Biochemist: The target is a bacterial Zn-dependent hydrolase: MLDPHRTLAELQELRRRTSNELGAQRVAYTPPWHAARAFLNEQLADLPVTAETDPAGNLWVTLPGVSKQELWIGGHLDSVPNGGWLDGCLNVFAGLEVLRRVNTQYAGRPPVTVRLVDWADEFEA

The starting design is a 63-residue minibinder: SRQEELFELFLEALDALPLHQYVTLIEHASKVAAIAEMKDEKKQDKEIDKLMKVLYKIIKENQ

This is the structural model for those sequences.
Amino acid sequence: MLDPHRTLAELQELRRRTSNELGAQRVAYTPPWHAARAFLNEQLADLPVTAETDPAGNLWVTLPGVSKQELWIGGHLDSVPNGGWLDGCLNVFAGLEVLRRVNTQYAGRPPVTVRLVDWADEFEA
Amino acid sequence: SRQEELFELFLEALDALPLHQYVTLIEHASKVAAIAEMKDEKKQDKEIDKLMKVLYKIIKENQ
Repeated sequence: MLDPHRTLAELQELRRRTSNELGAQRVAYTPPWHAARAFLNEQLADLPVTAETDPAGNLWVTLPGVSKQELWIGGHLDSVPNGGWLDGCLNVFAGLEVLRRVNTQYAGRPPVTVRLVDWADEFEA
Repeated sequence: SRQEELFELFLEALDALPLHQYVTLIEHASKVAAIAEMKDEKKQDKEIDKLMKVLYKIIKENQ
């Protein structure tokens, strides 16, 4: 079962770590963005997932399934300067909660592989 | 808050869906975020009500 209180708490902590009074400061490849990636990785510690960065800088979090089919859910942690606190990252942390539910529901053996993707630099000009 | 209620209902709707439909509903996360960040409170409340009705329907149809 999904836990919306946990997801909301994660988004509020991300906001606290990566925003100022003007908004989110998670410009890709800057310190706040790296802090966002580190925070996400902290939340993965208890899950049977792998986390890999591809050559384009996208982060792929994989919960292996029993078949060759894959389900991808994605968002982006990066923001524009002074951005909204939820845009892109709601997808990421809702997707994390989905990974948790799928892992529990299928006892670590889902029918398809589920990947959570954090797209790097969604707001690159 | 109304925004938190919308967020919680969105996740409840995700929890109600079969696995293969999660991607479709997660695509609405951008809508949830946009509504939560609206500055016009009256328009925001209207959009919250509208999306909550959709989410309640999803939950009811998948119980």

Where do they meet?

Structural biologist: Binder helix 1 lies against the target's N-terminal residues, A94 and R101. Helix 2 runs across target L71, I73, V98 and L90 to the G84–D87 loop. The structures are modeled, so every effect on binding is a prediction, not a measurement.

Biochemist: What does A33->L/E37->Y do? In binder helix 2, A33 touches target L86, while E37 hydrogen-bonds to that loop's backbone.

Structural biologist: Predicted binding is reduced, so the start remains our incumbent, the best so far. The candidate cannot be placed reliably; crowding or lost hydrogen bonds may be responsible.

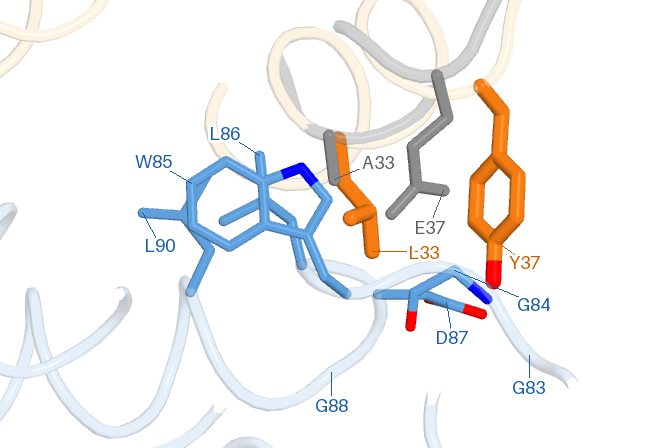
A33->L/E37->Y overlaid on the incumbent's pose near target G84–D87, with old side chains gray, new ones orange and target residues blue. Each close-up shows one of several predicted models, with close polar atoms joined by dashes; the text counts only contacts that most of the models share.

Biochemist: And S30->D, where serine grazes target N91?

Structural biologist: Predicted binding is essentially unchanged. Aspartate also just brushes N91, probably too lightly to matter. Serine stays.

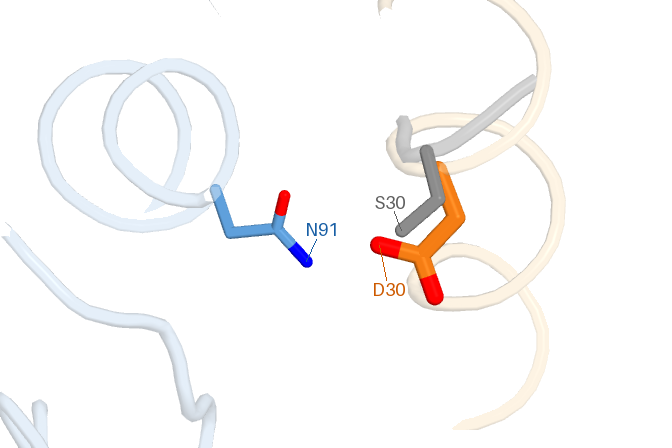
S30->D beside target N91.

Biochemist: In helix 1, E8->F/L11->F? Both original residues touch target P4, and the leucine also meets T7 and A94.

Structural biologist: Predicted binding is greatly improved, making this the incumbent. F8 adds target H5, and F11 adds target L2 and L90. The rings plausibly cover more nonpolar surface, though neither can be credited alone.

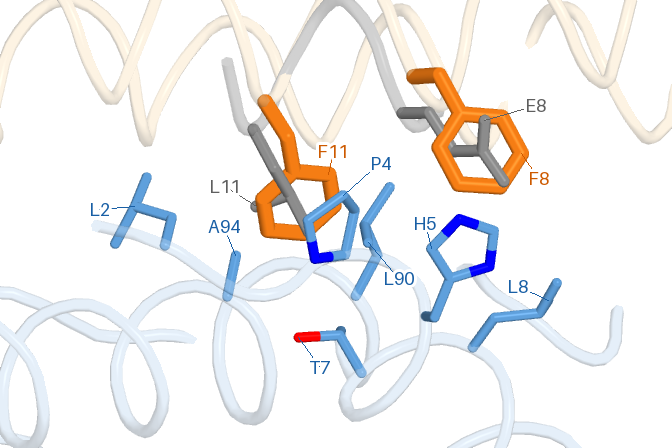
E8->F/L11->F with target L2, P4, H5 and L90.

Biochemist: What about F11->K/L19->E? F11 occupies that patch, and helix 2's L19 rests on target L71, Y106 and P111.

Structural biologist: It scores far below the incumbent, with no dependable pose. Burying charges in two greasy patches is probably costly.

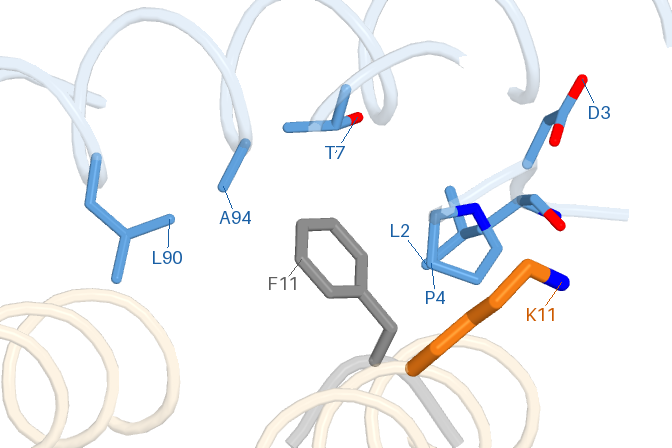
F11->K overlaid on the incumbent's pose near target P4, T7 and A94.

Biochemist: L14->F, where helix 1 meets target L2 and V98?

Structural biologist: It is inferior by the score. The ring keeps both partners, but binder F11 loses target L90 and binder Y22 loses target R101. Other contacts form, so the cause is unclear.

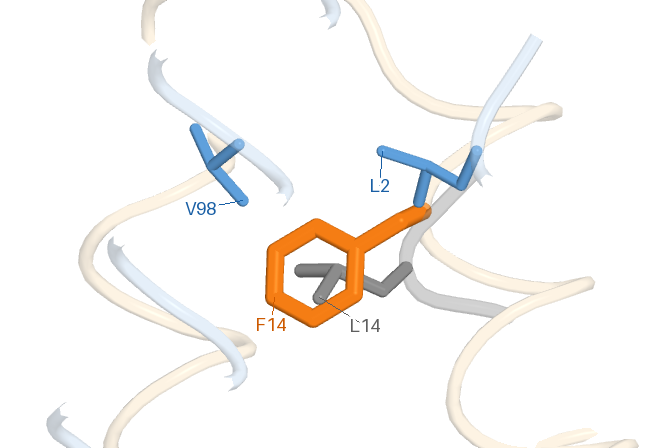
L14->F with target L2 and V98.

Biochemist: And L14->P/E37->K, replacing that leucine and the glutamate bonded to target W85's backbone?

Structural biologist: Predicted binding is sharply reduced, and the placement is uncertain. Proline may disrupt helix 1, while lysine cannot accept hydrogen bonds as glutamate does.

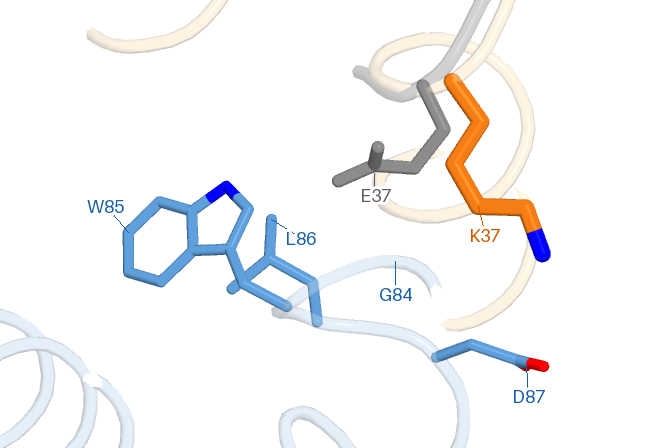
E37->K overlaid on the incumbent's pose beside target G84–D87.

Biochemist: How does F11->Y/D15->I fare? F11 sits by target P4 and A94; D15, also in helix 1, bonds to target L2's backbone and forms a salt bridge with R101.

Structural biologist: Far below the incumbent. Tyrosine hydrogen-bonds to target T7 but leaves L2 and L90, and isoleucine forfeits the salt bridge and the L2 bond. Either substitution could explain it.

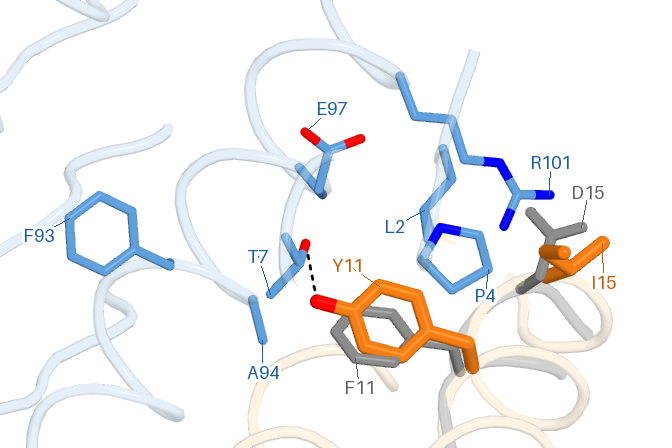
F11->Y/D15->I with target L2, T7, E97 and R101.

Biochemist: F8->V/A36->L? F8 covers target P4 and H5, while helix 2's A36 hardly reaches target L86.

Structural biologist: It scores about level, so the incumbent stays. Valine keeps only P4, and leucine settles against L86. A loss and a gain may cancel.

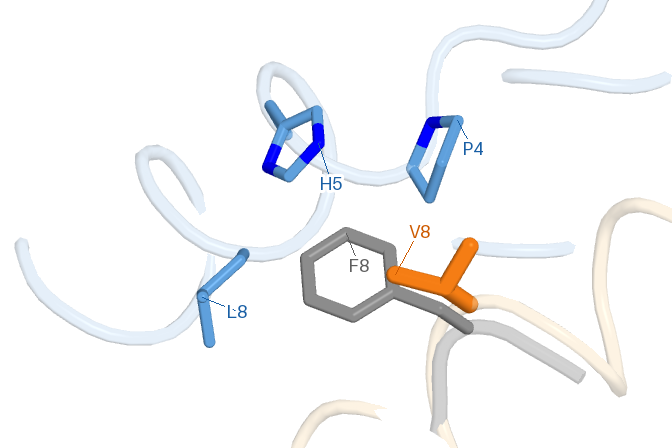
F8->V near target P4, H5 and L8.

Biochemist: And F8->S alone, at that same contact?

Structural biologist: Predicted binding is reduced. Serine holds no lasting contact, suggesting that this position needs enough nonpolar bulk to reach target P4.

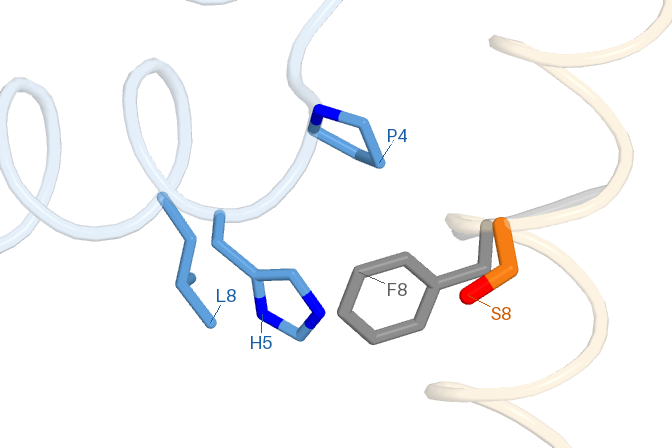
F8->S near target P4, H5 and L8.

Biochemist: What of L19->M/V32->N, both in helix 2? L19 touches target L71, Y106 and P111; V32 touches target L90.

Structural biologist: That candidate is far inferior by the score. Methionine trades L71 for target V102, and asparagine remains against L90. A polar amide on leucine may be costly, but the effects aren't separated.

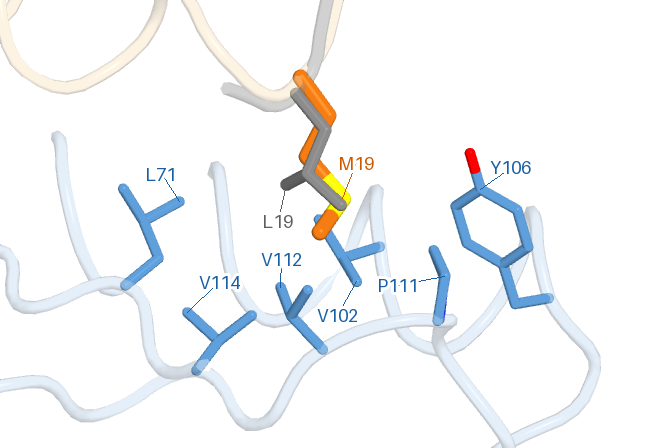
L19->M with target L71, V102, Y106 and P111.

Biochemist: D15->E/L17->M? D15 engages target M1, L2 and R101, while L17, in the binder's loop, skims R101.

Structural biologist: Predicted binding is improved, and both substitutions carry forward. Glutamate preserves aspartate's interactions, methionine still skims R101, and binder L14's backbone gains a bond to that arginine. The longer acid may fit better, though methionine could contribute.

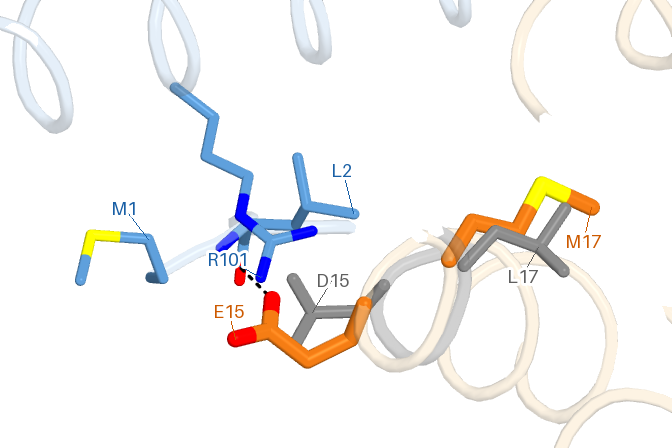
D15->E/L17->M with target M1, L2 and R101.

Biochemist: Then E15->Y/V32->I, changing that acid and the valine on target L90?

Structural biologist: It scores below the incumbent. Isoleucine keeps L90; tyrosine hydrogen-bonds to target D3 and E97, which perhaps fails to repay the lost salt bridge.

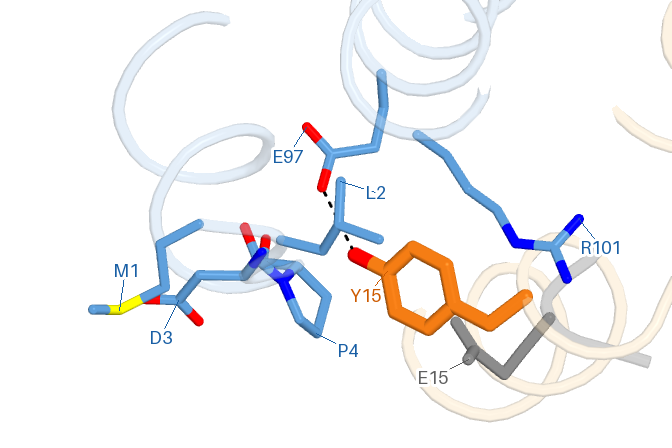
E15->Y with target L2, D3, E97 and R101.

Biochemist: And E15->W/M17->W, where the acid pairs with target R101 and methionine brushes it?

Structural biologist: Predicted binding is greatly reduced. Both tryptophans bond to R101 through their backbones, but the salt bridge and the bond to target L2 disappear. Bulk seems a poor replacement for charge here.

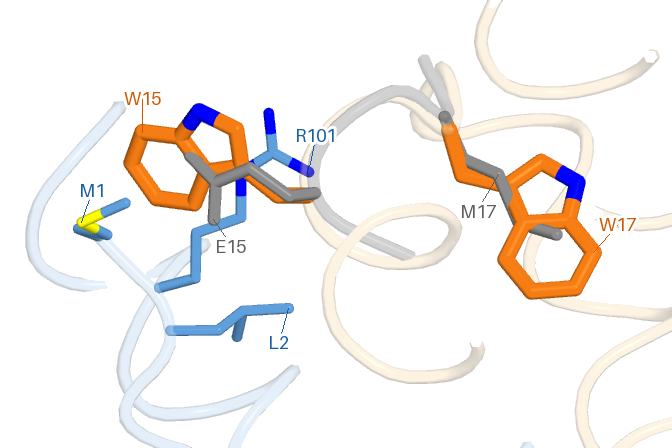
E15->W/M17->W with target M1, L2 and R101.

Biochemist: What about I26->N? That helix 2 residue makes a backbone hydrogen bond to target N91.

Structural biologist: It scores above the incumbent and replaces it. Asparagine keeps that bond, nestles against target I73 and G74, and hydrogen-bonds to G74's backbone. Its amide likely satisfies a polar group on that strand, which isoleucine's side chain cannot.

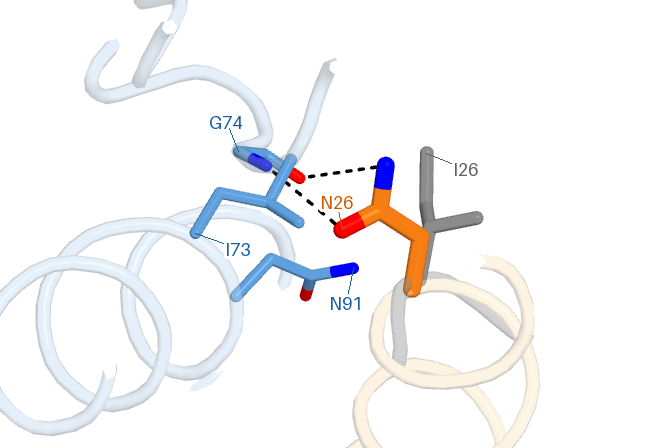
I26->N with target I73, G74 and N91.

Biochemist: D45->E/L55->F, in helix 3, where neither residue consistently touches the target?

Structural biologist: Predicted binding is about unchanged, presumably because both remain outside the interface. Neither is kept.

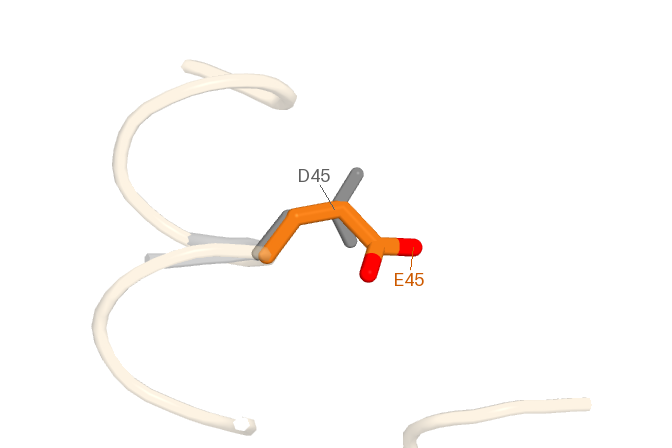
D45->E, with no target residue close enough to draw.

Biochemist: F7->Q, where helix 1's ring lies on the target's P4, L8 and L11?

Structural biologist: It is inferior by the score. Glutamine contacts target L86 instead, probably leaving that hydrophobic patch less well covered.

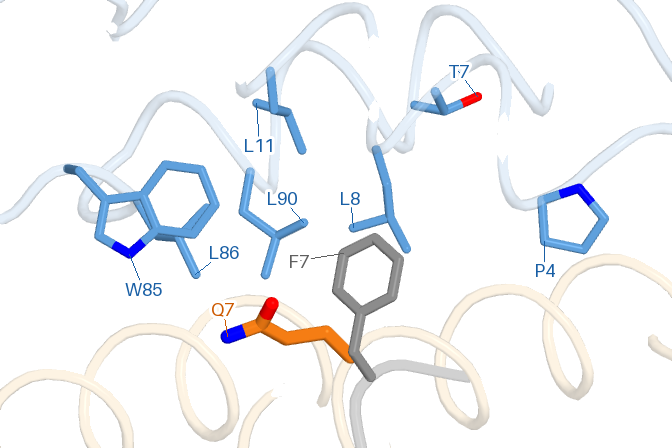
F7->Q with target P4, L8, L11 and L86.

Biochemist: F10->I/A29->I? Helix 1's F10 touches target L90 and A94; helix 2's A29 touches target L90 and N91.

Structural biologist: The candidate scores far below the incumbent. I10 loses steady contact, while I29 gains no partners. A gap at one position or crowding at the other could be responsible.

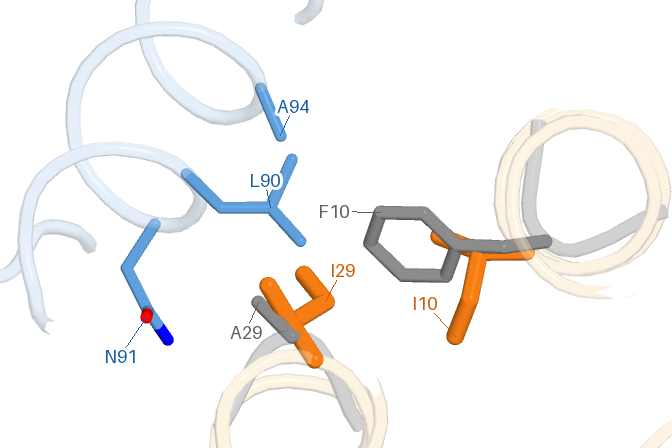
F10->I/A29->I with target L90, N91 and A94.

Biochemist: And F7->L/L25->S? F7 covers the target's P4, L8 and L11, and helix 2's L25 meets target V98.

Structural biologist: Predicted binding is reduced. Leucine shifts to target L90, and serine only grazes target I73. Both substitutions appear to sacrifice useful hydrophobic packing.

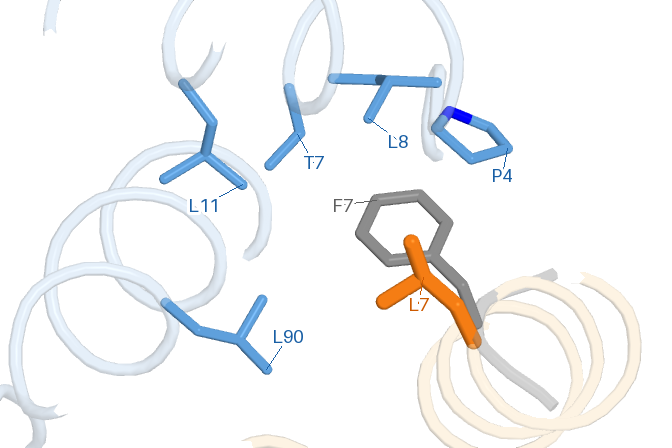
F7->L with target P4, L8, L11 and L90.

Biochemist: Which design ranks highest overall?

Structural biologist: The one carrying E8->F/L11->F/D15->E/L17->M/I26->N, which scores far above the start and has a confidently predicted interface: SRQEELFFLFFEALEAMPLHQYVTLNEHASKVAAIAEMKDEKKQDKEIDKLMKVLYKIIKENQ

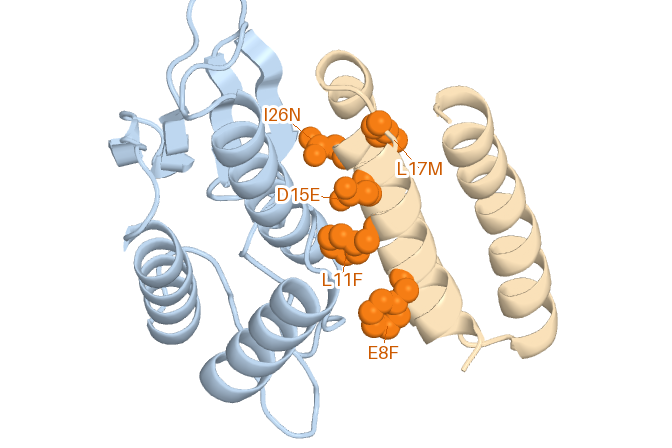
The final complex, with the target pale blue, the binder pale orange and side chains differing from the start as orange spheres.

Biochemist: So what does this target want from a binder?

Structural biologist: The predictions favor a broad hydrophobic face: phenylalanines at binder positions 7, 8, 10 and 11 against the target's N-terminal helix, L90 and A94, supported by leucines at binder 14, 19 and 25 and valine at 32. They also favor well-placed polar groups: an acid at 15 for target R101 and L2's backbone, and asparagine at 26 for target G74. The top design retains small alanines at 29 and 33 and glutamate at 37, although that acid ends up without its loop hydrogen bonds and near like-charged target D87.

They disfavor glutamine at 7, serine at 8 and phenylalanine at 14. Paired substitutions, where blame is less certain, also argue against charges at 11 and 19, proline in helix 1, and trading the acid at 15 for hydrophobic bulk.